Fitting an antibody to the helical peptide 2L4HC2_24

A glutamate, contacted by both a phenylalanine and a leucine of the starting antibody, lies amid the charged helical surface of the target, the synthetic peptide design 2L4HC2_24. Every structure and binding outcome here comes from computation, with nothing measured.

Target: GSHMGTDTDELLRLAKEQAELLKEIKKLVEEIARLVKEIQEDPSDELLKTLAELVRKLKELVEDMERSMKEQLYIIKKQKS

Starting antibody Fv: VH: QVQLVQSGAEVKKPGSSVKVSCKASGGTFSFLPISWVRQAPGQGLEWMGWIKPNSGKTNYAQKFQGRVIITADESSNTAYMELNSLKSEDTAVYYCAKELSSSDSDSSDSSLGNGLIWGQGTMVTVSS VL: DIVLTQTPLSLPVSLGDQASISCRSSQSVSPYPALSTLHWYLQKPGQSPKLLIYKISNRASGVPDRFSGSGSGTDFTLKISRVEAEDLGVYFCSQTTIDDLLTFGAGTKLELK

A model of the two together, with the target as the first chain:
Amino acid sequence: GSHMGTDTDELLRLAKEQAELLKEIKKLVEEIARLVKEIQEDPSDELLKTLAELVRKLKELVEDMERSMKEQLYIIKKQKS
Amino acid sequence: QVQLVQSGAEVKKPGSSVKVSCKASGGTFSFLPISWVRQAPGQGLEWMGWIKPNSGKTNYAQKFQGRVIITADESSNTAYMELNSLKSEDTAVYYCAKELSSSDSDSSDSSLGNGLIWGQGTMVTVSS
Amino acid sequence: DIVLTQTPLSLPVSLGDQASISCRSSQSVSPYPALSTLHWYLQKPGQSPKLLIYKISNRASGVPDRFSGSGSGTDFTLKISRVEAEDLGVYFCSQTTIDDLLTFGAGTKLELK
């Protein structure tokens, strides 16, 4: 089995990664909110396409977060078994 | 403070392969891409591709598709670029470059698109 | 495919001159930097490129205020109000996309007359 200190180092790395992801997700949500206000004032197909692209980027960051959390869960479950 | 340190210069024969390493220190690999960019002597910058270390997802420039393999090892904070079937025109300095995040920068600018920090470069010479 | 066209390719100057470098893109840069933005790098002789201007107009840390960037859409400009010897080298513009693709201009060599 792996060294207990190694598992602890990985859990810390994952927590730091999640904190960094949250910062970037927050900033992207703020950009999306700004775009939604612009669309409300002047709707266009170009702005709607831009929104779809920003949402796609947000989805990628959320998927990164999910992967990080699943990896964390696996390490925790291994420690309990 | 993030720094990228690359492996040393290499001299290769045509038809062989080269693998260059890029180790990040002062920061961690994460969800932002690490790119490889080359510069032939006296020439401009040519993007080859990137990797997102946390997922292993890659994207290669069409010119290099099929010849380049980019990998990463999160446990060692190291990315690698392997270029196969080398030709004399592959003689260049190869750079790794990492996009800055809010955690990598001392500025208050935490949004994406903060530009790149570059490694020192690795000279690869392909000669017969 | 995005093409960045820099003009001029060579810019001979005397120290103290004003300098202006143009970058024109075949694809419009988004007002949303998470999707697409434009940066400027300076590569001094024998060195790797160094970030100079990010997100069109923001100076990177330690970059003197004689450097300024401007532009929108497809047309971007880097200006140096008073060239110093340490400014000599090759300037590259770079455009990013939503897929984190990178494109570079061919470079503008700022050199003494």

Numbering is sequential along each chain. H: and L: mark the heavy and light chains, and unprefixed residues belong to the target. Each design is built on and compared with the baseline, the best so far, initially the starting antibody.

1. What follows from H:Ser102→Asn + H:Ser103→Asp in CDR-H3, where the first serine grazes Lys23 and Glu24 and the second grazes Glu20? Predicted affinity is essentially unchanged, and the baseline stays. H:Asn102 only brushes Glu20 and Lys23, while H:Asp103 finds no lasting partner, so these polar groups probably add little.

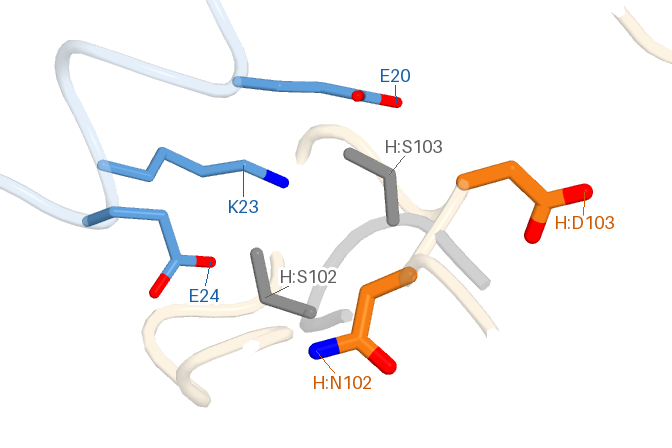
H:Ser102→Asn + H:Ser103→Asp near Glu20, Lys23 and Glu24, with old side chains gray, new ones orange and target residues blue. Here and below, any dashes link polar atoms that lie close in one sampled model; the text goes by what most predictions agree on, which may be fewer bonds.

2. H:Phe31 in CDR-H1 lies against Glu20, Leu21 and Glu24, and H:Ser110 in CDR-H3 against Lys27. How does H:Phe31→Tyr + H:Ser110→Thr fare? It is about level by the score and is set aside. The tyrosine meets Leu21 and Asp64, while the threonine skims Lys27 and Glu31. Either aromatic ring seems able to cover the hydrophobic Leu21.

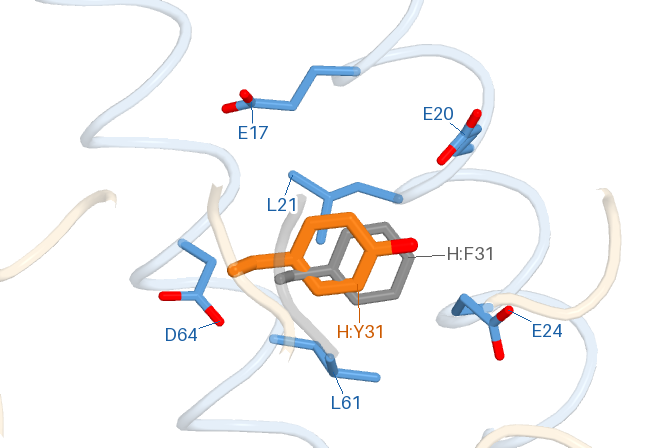
H:Phe31→Tyr among Glu20, Leu21, Glu24 and Asp64.

3. What if H:Phe31→Leu + H:Ser103→Gly replaces that same ring and the serine grazing Glu20? This is a poorer predicted binder and is dropped. Leucine keeps Glu20 and Leu21 but loses Glu24, and glycine makes no stable contact. Although the light chain gains contacts, the smaller side chain may cover the helix less well, or glycine may loosen CDR-H3.

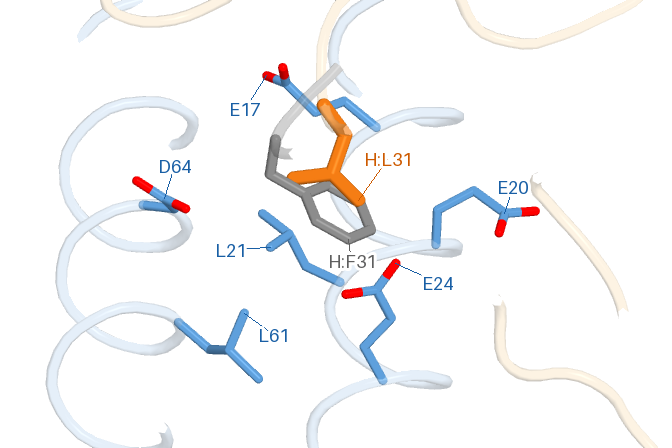
H:Phe31→Leu beside Glu20, Leu21 and Glu24.

4. H:Ser55 in CDR-H2 just reaches Arg67, and L:Asp99 in CDR-L3 forms a salt bridge with Arg56. What does H:Ser55→Gly + L:Asp99→Leu do? It is expected to reduce affinity, so the baseline stands. Glycine still grazes Arg67, but leucine has no steady partner, and L:Ile98 also leaves Arg56. Losing the charge pair is the likely cost, despite a new one between H:Lys52 and Asp64.

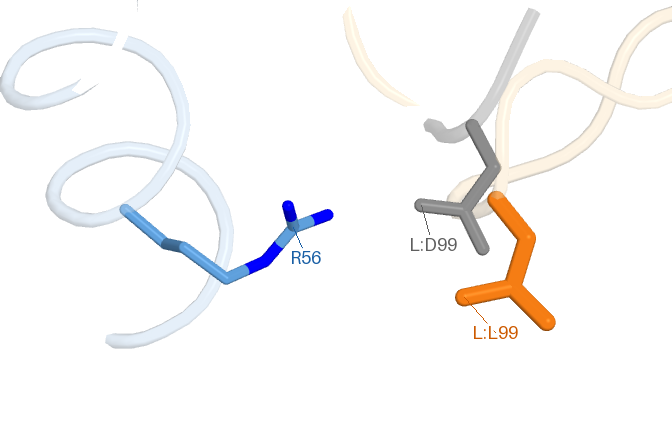
L:Asp99→Leu next to Arg56.

5. How does H:Phe31→Trp + H:Ser101→Val compare, enlarging the ring over Leu21 and replacing a CDR-H3 serine that lacks a regular contact? Predicted affinity hardly moves, and neither swap is kept. Tryptophan touches Glu17, Leu21, Glu24 and Leu61 and hydrogen-bonds to Glu20, which valine also meets. The site appears to accommodate a larger ring without rewarding it.

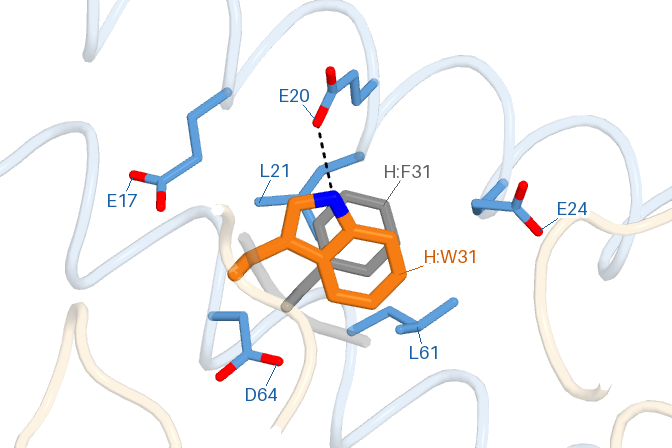
H:Phe31→Trp among Glu17, Glu20, Leu21, Glu24 and Leu61.

6. H:Ser110 rests on Lys27, and L:Pro33 in CDR-L1 brushes Glu31. What comes of H:Ser110→Arg + L:Pro33→Leu? The modelled interface is no better or worse, leaving the baseline in place. Arginine lies against Glu31 but close to the positive Arg34, and leucine has no persistent contact. New CDR-H3 contacts may offset those the light chain loses.

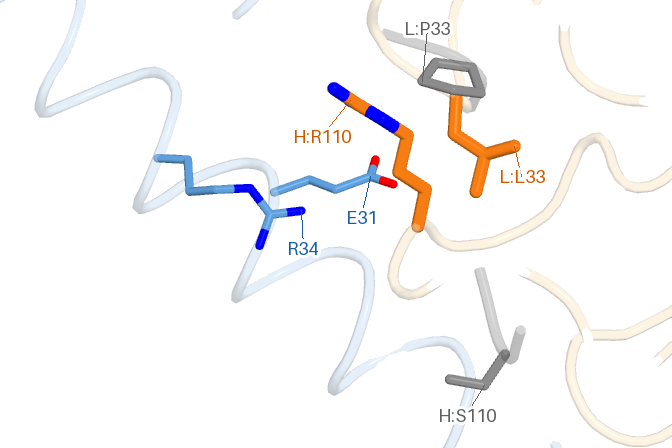
H:Ser110→Arg + L:Pro33→Leu near Glu31 and Arg34, with the old binder overlaid on the new pose.

7. What happens with H:Ser55→Tyr + H:Ser102→Tyr, at serines that skim Arg67 and the Lys23/Glu24 pair respectively? The design roughly ties by the score and is not retained. H:Tyr55 settles against Arg67, while H:Tyr102 merely grazes Lys23. Rings can lie well along arginine, but this contact, even with gains at Glu17 and Asp64, seems to bring little net benefit.

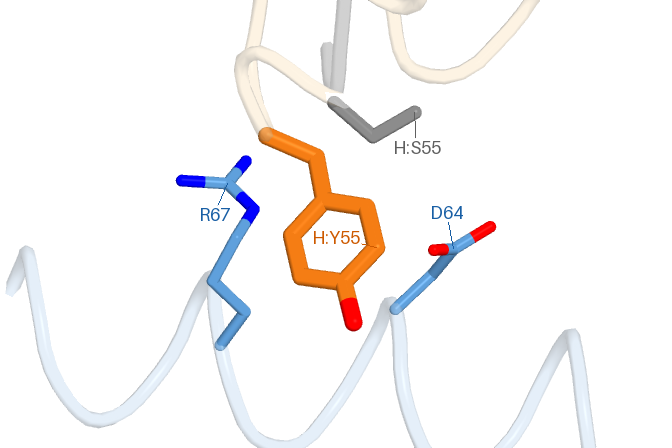
H:Ser55→Tyr beside Asp64 and Arg67.

8. H:Phe31 covers Glu20, Leu21 and Glu24, while H:Asn54 in CDR-H2 hydrogen-bonds to Asp64. Where does H:Phe31→Ser + H:Asn54→His lead? Predicted affinity decreases sharply, and the pair is discarded. Serine touches Leu21 and Asp64. Histidine meets Asp64 and Arg67 and hydrogen-bonds to Glu17 and the Ser68 backbone, while L:Ile98 loses its backbone bond to Lys57. The new polar contacts probably cannot replace an aromatic surface, though either swap could be responsible.

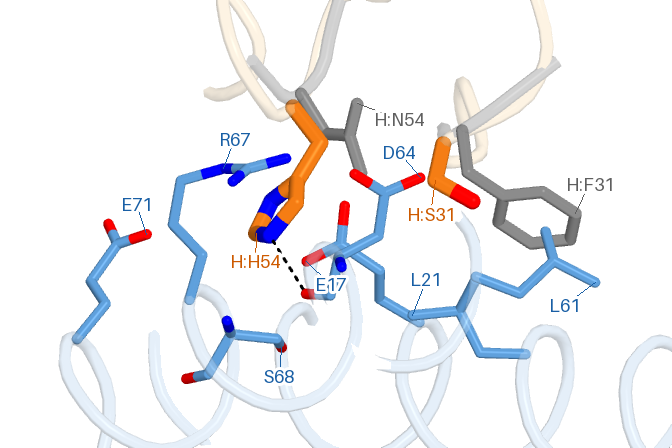
H:Phe31→Ser + H:Asn54→His among Glu17, Leu21, Asp64, Arg67 and Ser68.

9. In CDR-H3, H:Ser110 contacts Lys27 and H:Leu112 contacts Glu24. What is the effect of H:Ser110→Tyr + H:Leu112→Ala? The result is a comparable predicted binder, so the baseline holds. Tyrosine stays against Lys27 and adds a backbone hydrogen bond to it, whereas alanine loses touch with the target. Gain and loss may cancel.

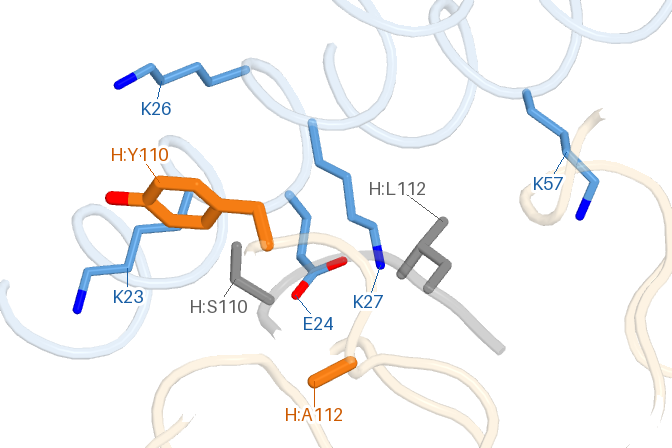
H:Ser110→Tyr + H:Leu112→Ala near Lys23, Glu24 and Lys27.

10. H:Ser55 grazes Arg67, and L:Ile98 in CDR-L3 leans on Glu53 and Arg56, with a backbone hydrogen bond to Lys57. How does H:Ser55→His + L:Ile98→Val turn out? Expected affinity stays about the same, and the swaps are left behind. Histidine rests on Arg67, while valine keeps only the backbone bond, which plausibly depends little on side-chain size.

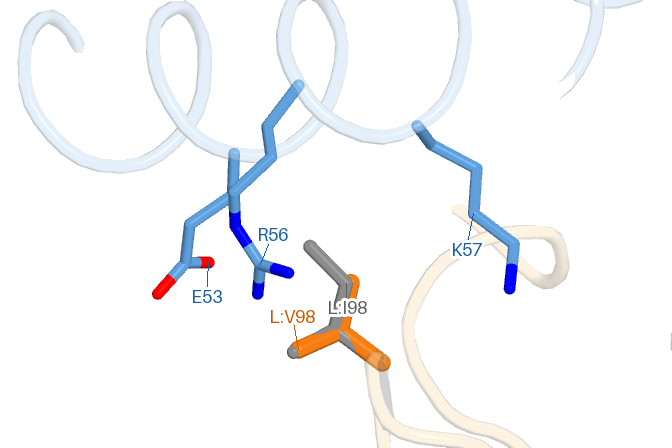
L:Ile98→Val beside Glu53, Arg56 and Lys57.

11. H:Asn54 bonds to Asp64, and L:Leu35 in CDR-L1 sits against Glu53 and Leu54. What about H:Asn54→Glu + L:Leu35→Tyr? The design is inferior by the score and is dropped. Glutamate hydrogen-bonds to the Ser68 backbone but lies near the acidic Glu17 and Glu71, and tyrosine shifts to Lys57. Charge repulsion and lost hydrophobic contact with Leu54 are both plausible causes.

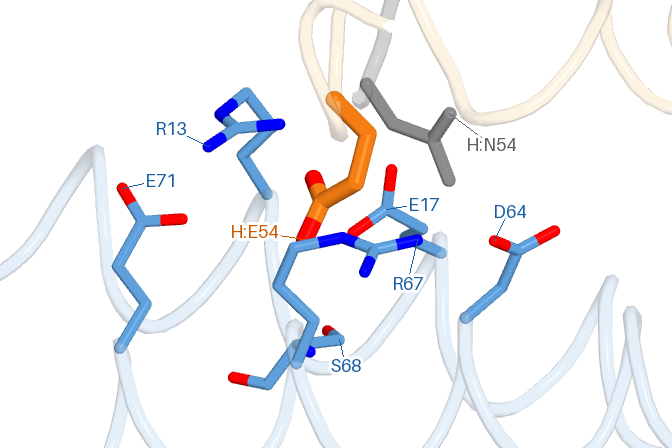
H:Asn54→Glu among Glu17, Asp64, Ser68 and Glu71.

12. What results from H:Phe29→Tyr + H:Leu32→His, at CDR-H1 positions with no lasting hold on the target? The modelled interface improves, and this becomes the baseline. Tyrosine lies along Lys16, Glu17 and Glu20, and histidine hydrogen-bonds to Glu24. Elsewhere, H:Lys52 pairs with Asp64, while the framework's H:Glu74 leaves both its Arg13 salt bridge and the like-charged Glu17. Hydrogen-bonding rings probably suit this acidic stretch better than hydrocarbon side chains, although neither swap is tested alone.

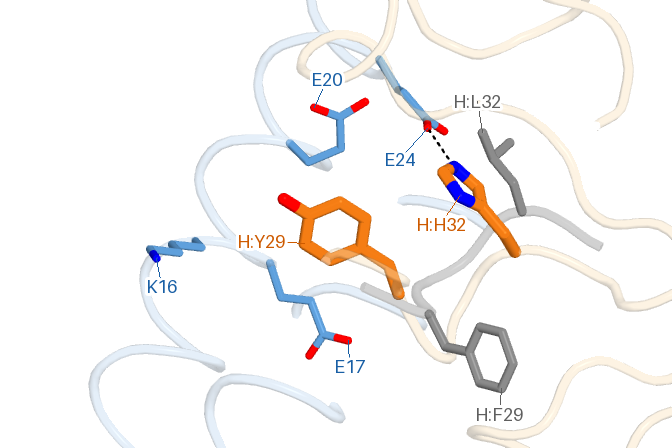
H:Phe29→Tyr + H:Leu32→His near Lys16, Glu17, Glu20 and Glu24.

13. H:Ser55 now rests on Arg67, and H:Ser103 still brushes Glu20. Does H:Ser55→Gly + H:Ser103→Met alter the prediction? Computed affinity is much the same, so design 12 remains the baseline. Glycine only skims Arg67, while methionine reaches Arg13 and Lys16. New salt bridges to Glu60 and Arg13 may compensate for the hydrogen bonds lost from H:His32 to Glu24 and from H:Asn54 to Asp64.

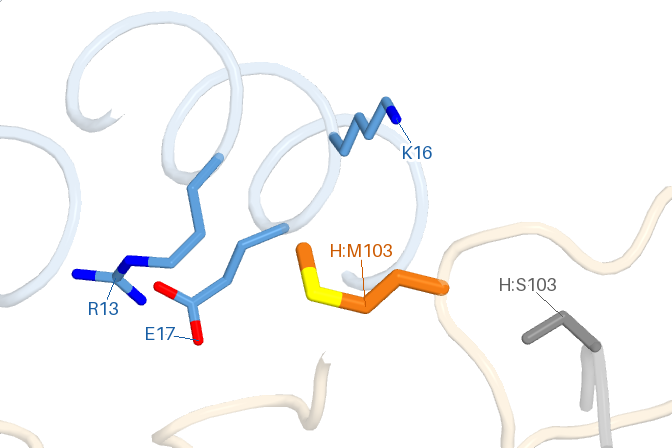
H:Ser103→Met near Arg13, Lys16 and Glu17, with the old binder overlaid on the new pose.

14. H:His32 bonds to Glu24, and H:Lys52 in CDR-H2 pairs with Asp64. How does H:His32→Asn + H:Lys52→Arg perform? The modelled interface deteriorates, and neither swap is kept. Asparagine has no steady contact. Arginine forms salt bridges with Glu60 and Asp64 but approaches the positive Lys57. That repulsion, combined with the missing Glu24 bond, may outweigh the added pairing.

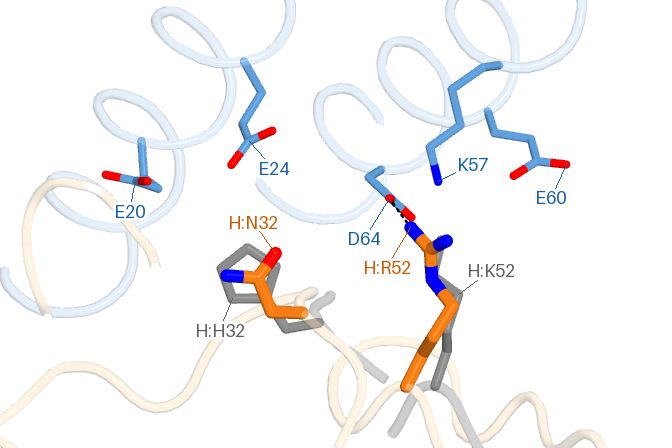
H:His32→Asn + H:Lys52→Arg with Glu24, Lys57, Glu60 and Asp64.

15. In CDR-H3, H:Glu99 has no regular target partner, while H:Ser102 now hydrogen-bonds to Glu20 and Lys23. What does H:Glu99→Arg + H:Ser102→Tyr yield? Predicted affinity increases, and both swaps join the baseline. Arginine forms a salt bridge with Glu24 despite nearby Lys57. Tyrosine makes no lasting contact, but H:Ser111 gains a backbone bond to Glu20. Reversing the charge near an acidic patch is the likelier explanation, though tyrosine could help by reshaping the loop.

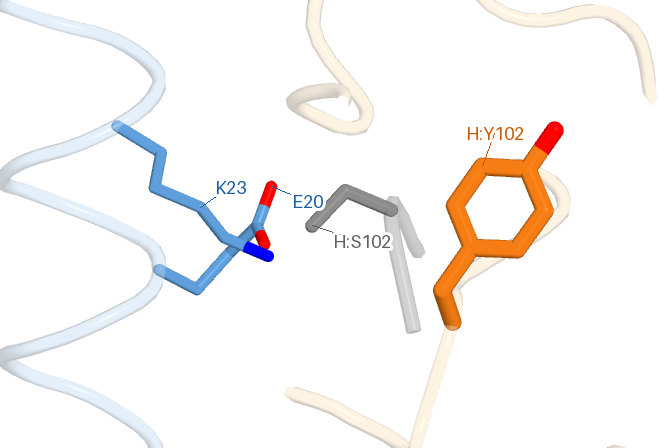
H:Ser102→Tyr beside Glu20 and Lys23.

Design 15 is the best overall and a far better predicted binder than the start, carrying H:Phe29→Tyr + H:Leu32→His + H:Glu99→Arg + H:Ser102→Tyr.

Final antibody Fv: VH: QVQLVQSGAEVKKPGSSVKVSCKASGGTYSFHPISWVRQAPGQGLEWMGWIKPNSGKTNYAQKFQGRVIITADESSNTAYMELNSLKSEDTAVYYCAKRLSYSDSDSSDSSLGNGLIWGQGTMVTVSS VL: DIVLTQTPLSLPVSLGDQASISCRSSQSVSPYPALSTLHWYLQKPGQSPKLLIYKISNRASGVPDRFSGSGSGTDFTLKISRVEAEDLGVYFCSQTTIDDLLTFGAGTKLELK

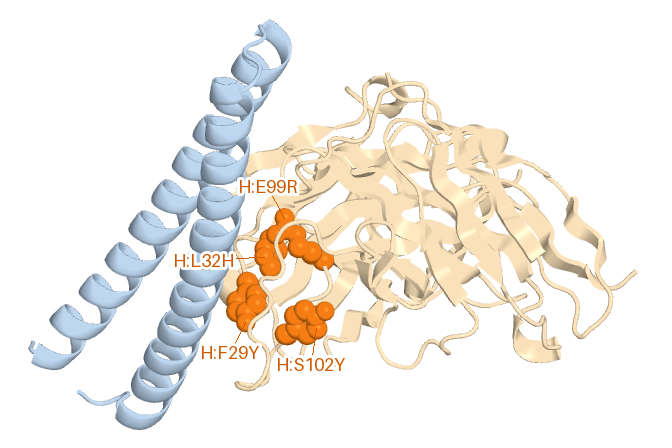
The final complex, with the target pale blue, the binder pale orange and side chains that differ from the start as orange spheres.

The predictions favor a binder that meets Glu17, Glu20 and Glu24 with polar rings and positive charge: tyrosine at H:29, histidine at H:32 and arginine at H:99. They also favor an aromatic ring at H:31 over Leu21. Around this core, the preferred model has H:Lys52 and H:Asn54 engaging Asp64, L:Asp99 pairing with Arg56, L:Leu35 resting on Thr50 and Glu53, and L:Tyr32 covering Leu35 while bonding to Glu38.

Because the swaps come in pairs, each warning is an inference. The predictions argue against a smaller, nonaromatic residue at H:31, an acid at H:54, removal of the charge at L:99, and asparagine at H:32 combined with arginine at H:52. Extra bulk at H:55, H:103 or H:110 brings no evident predicted gain, even when it makes new contacts.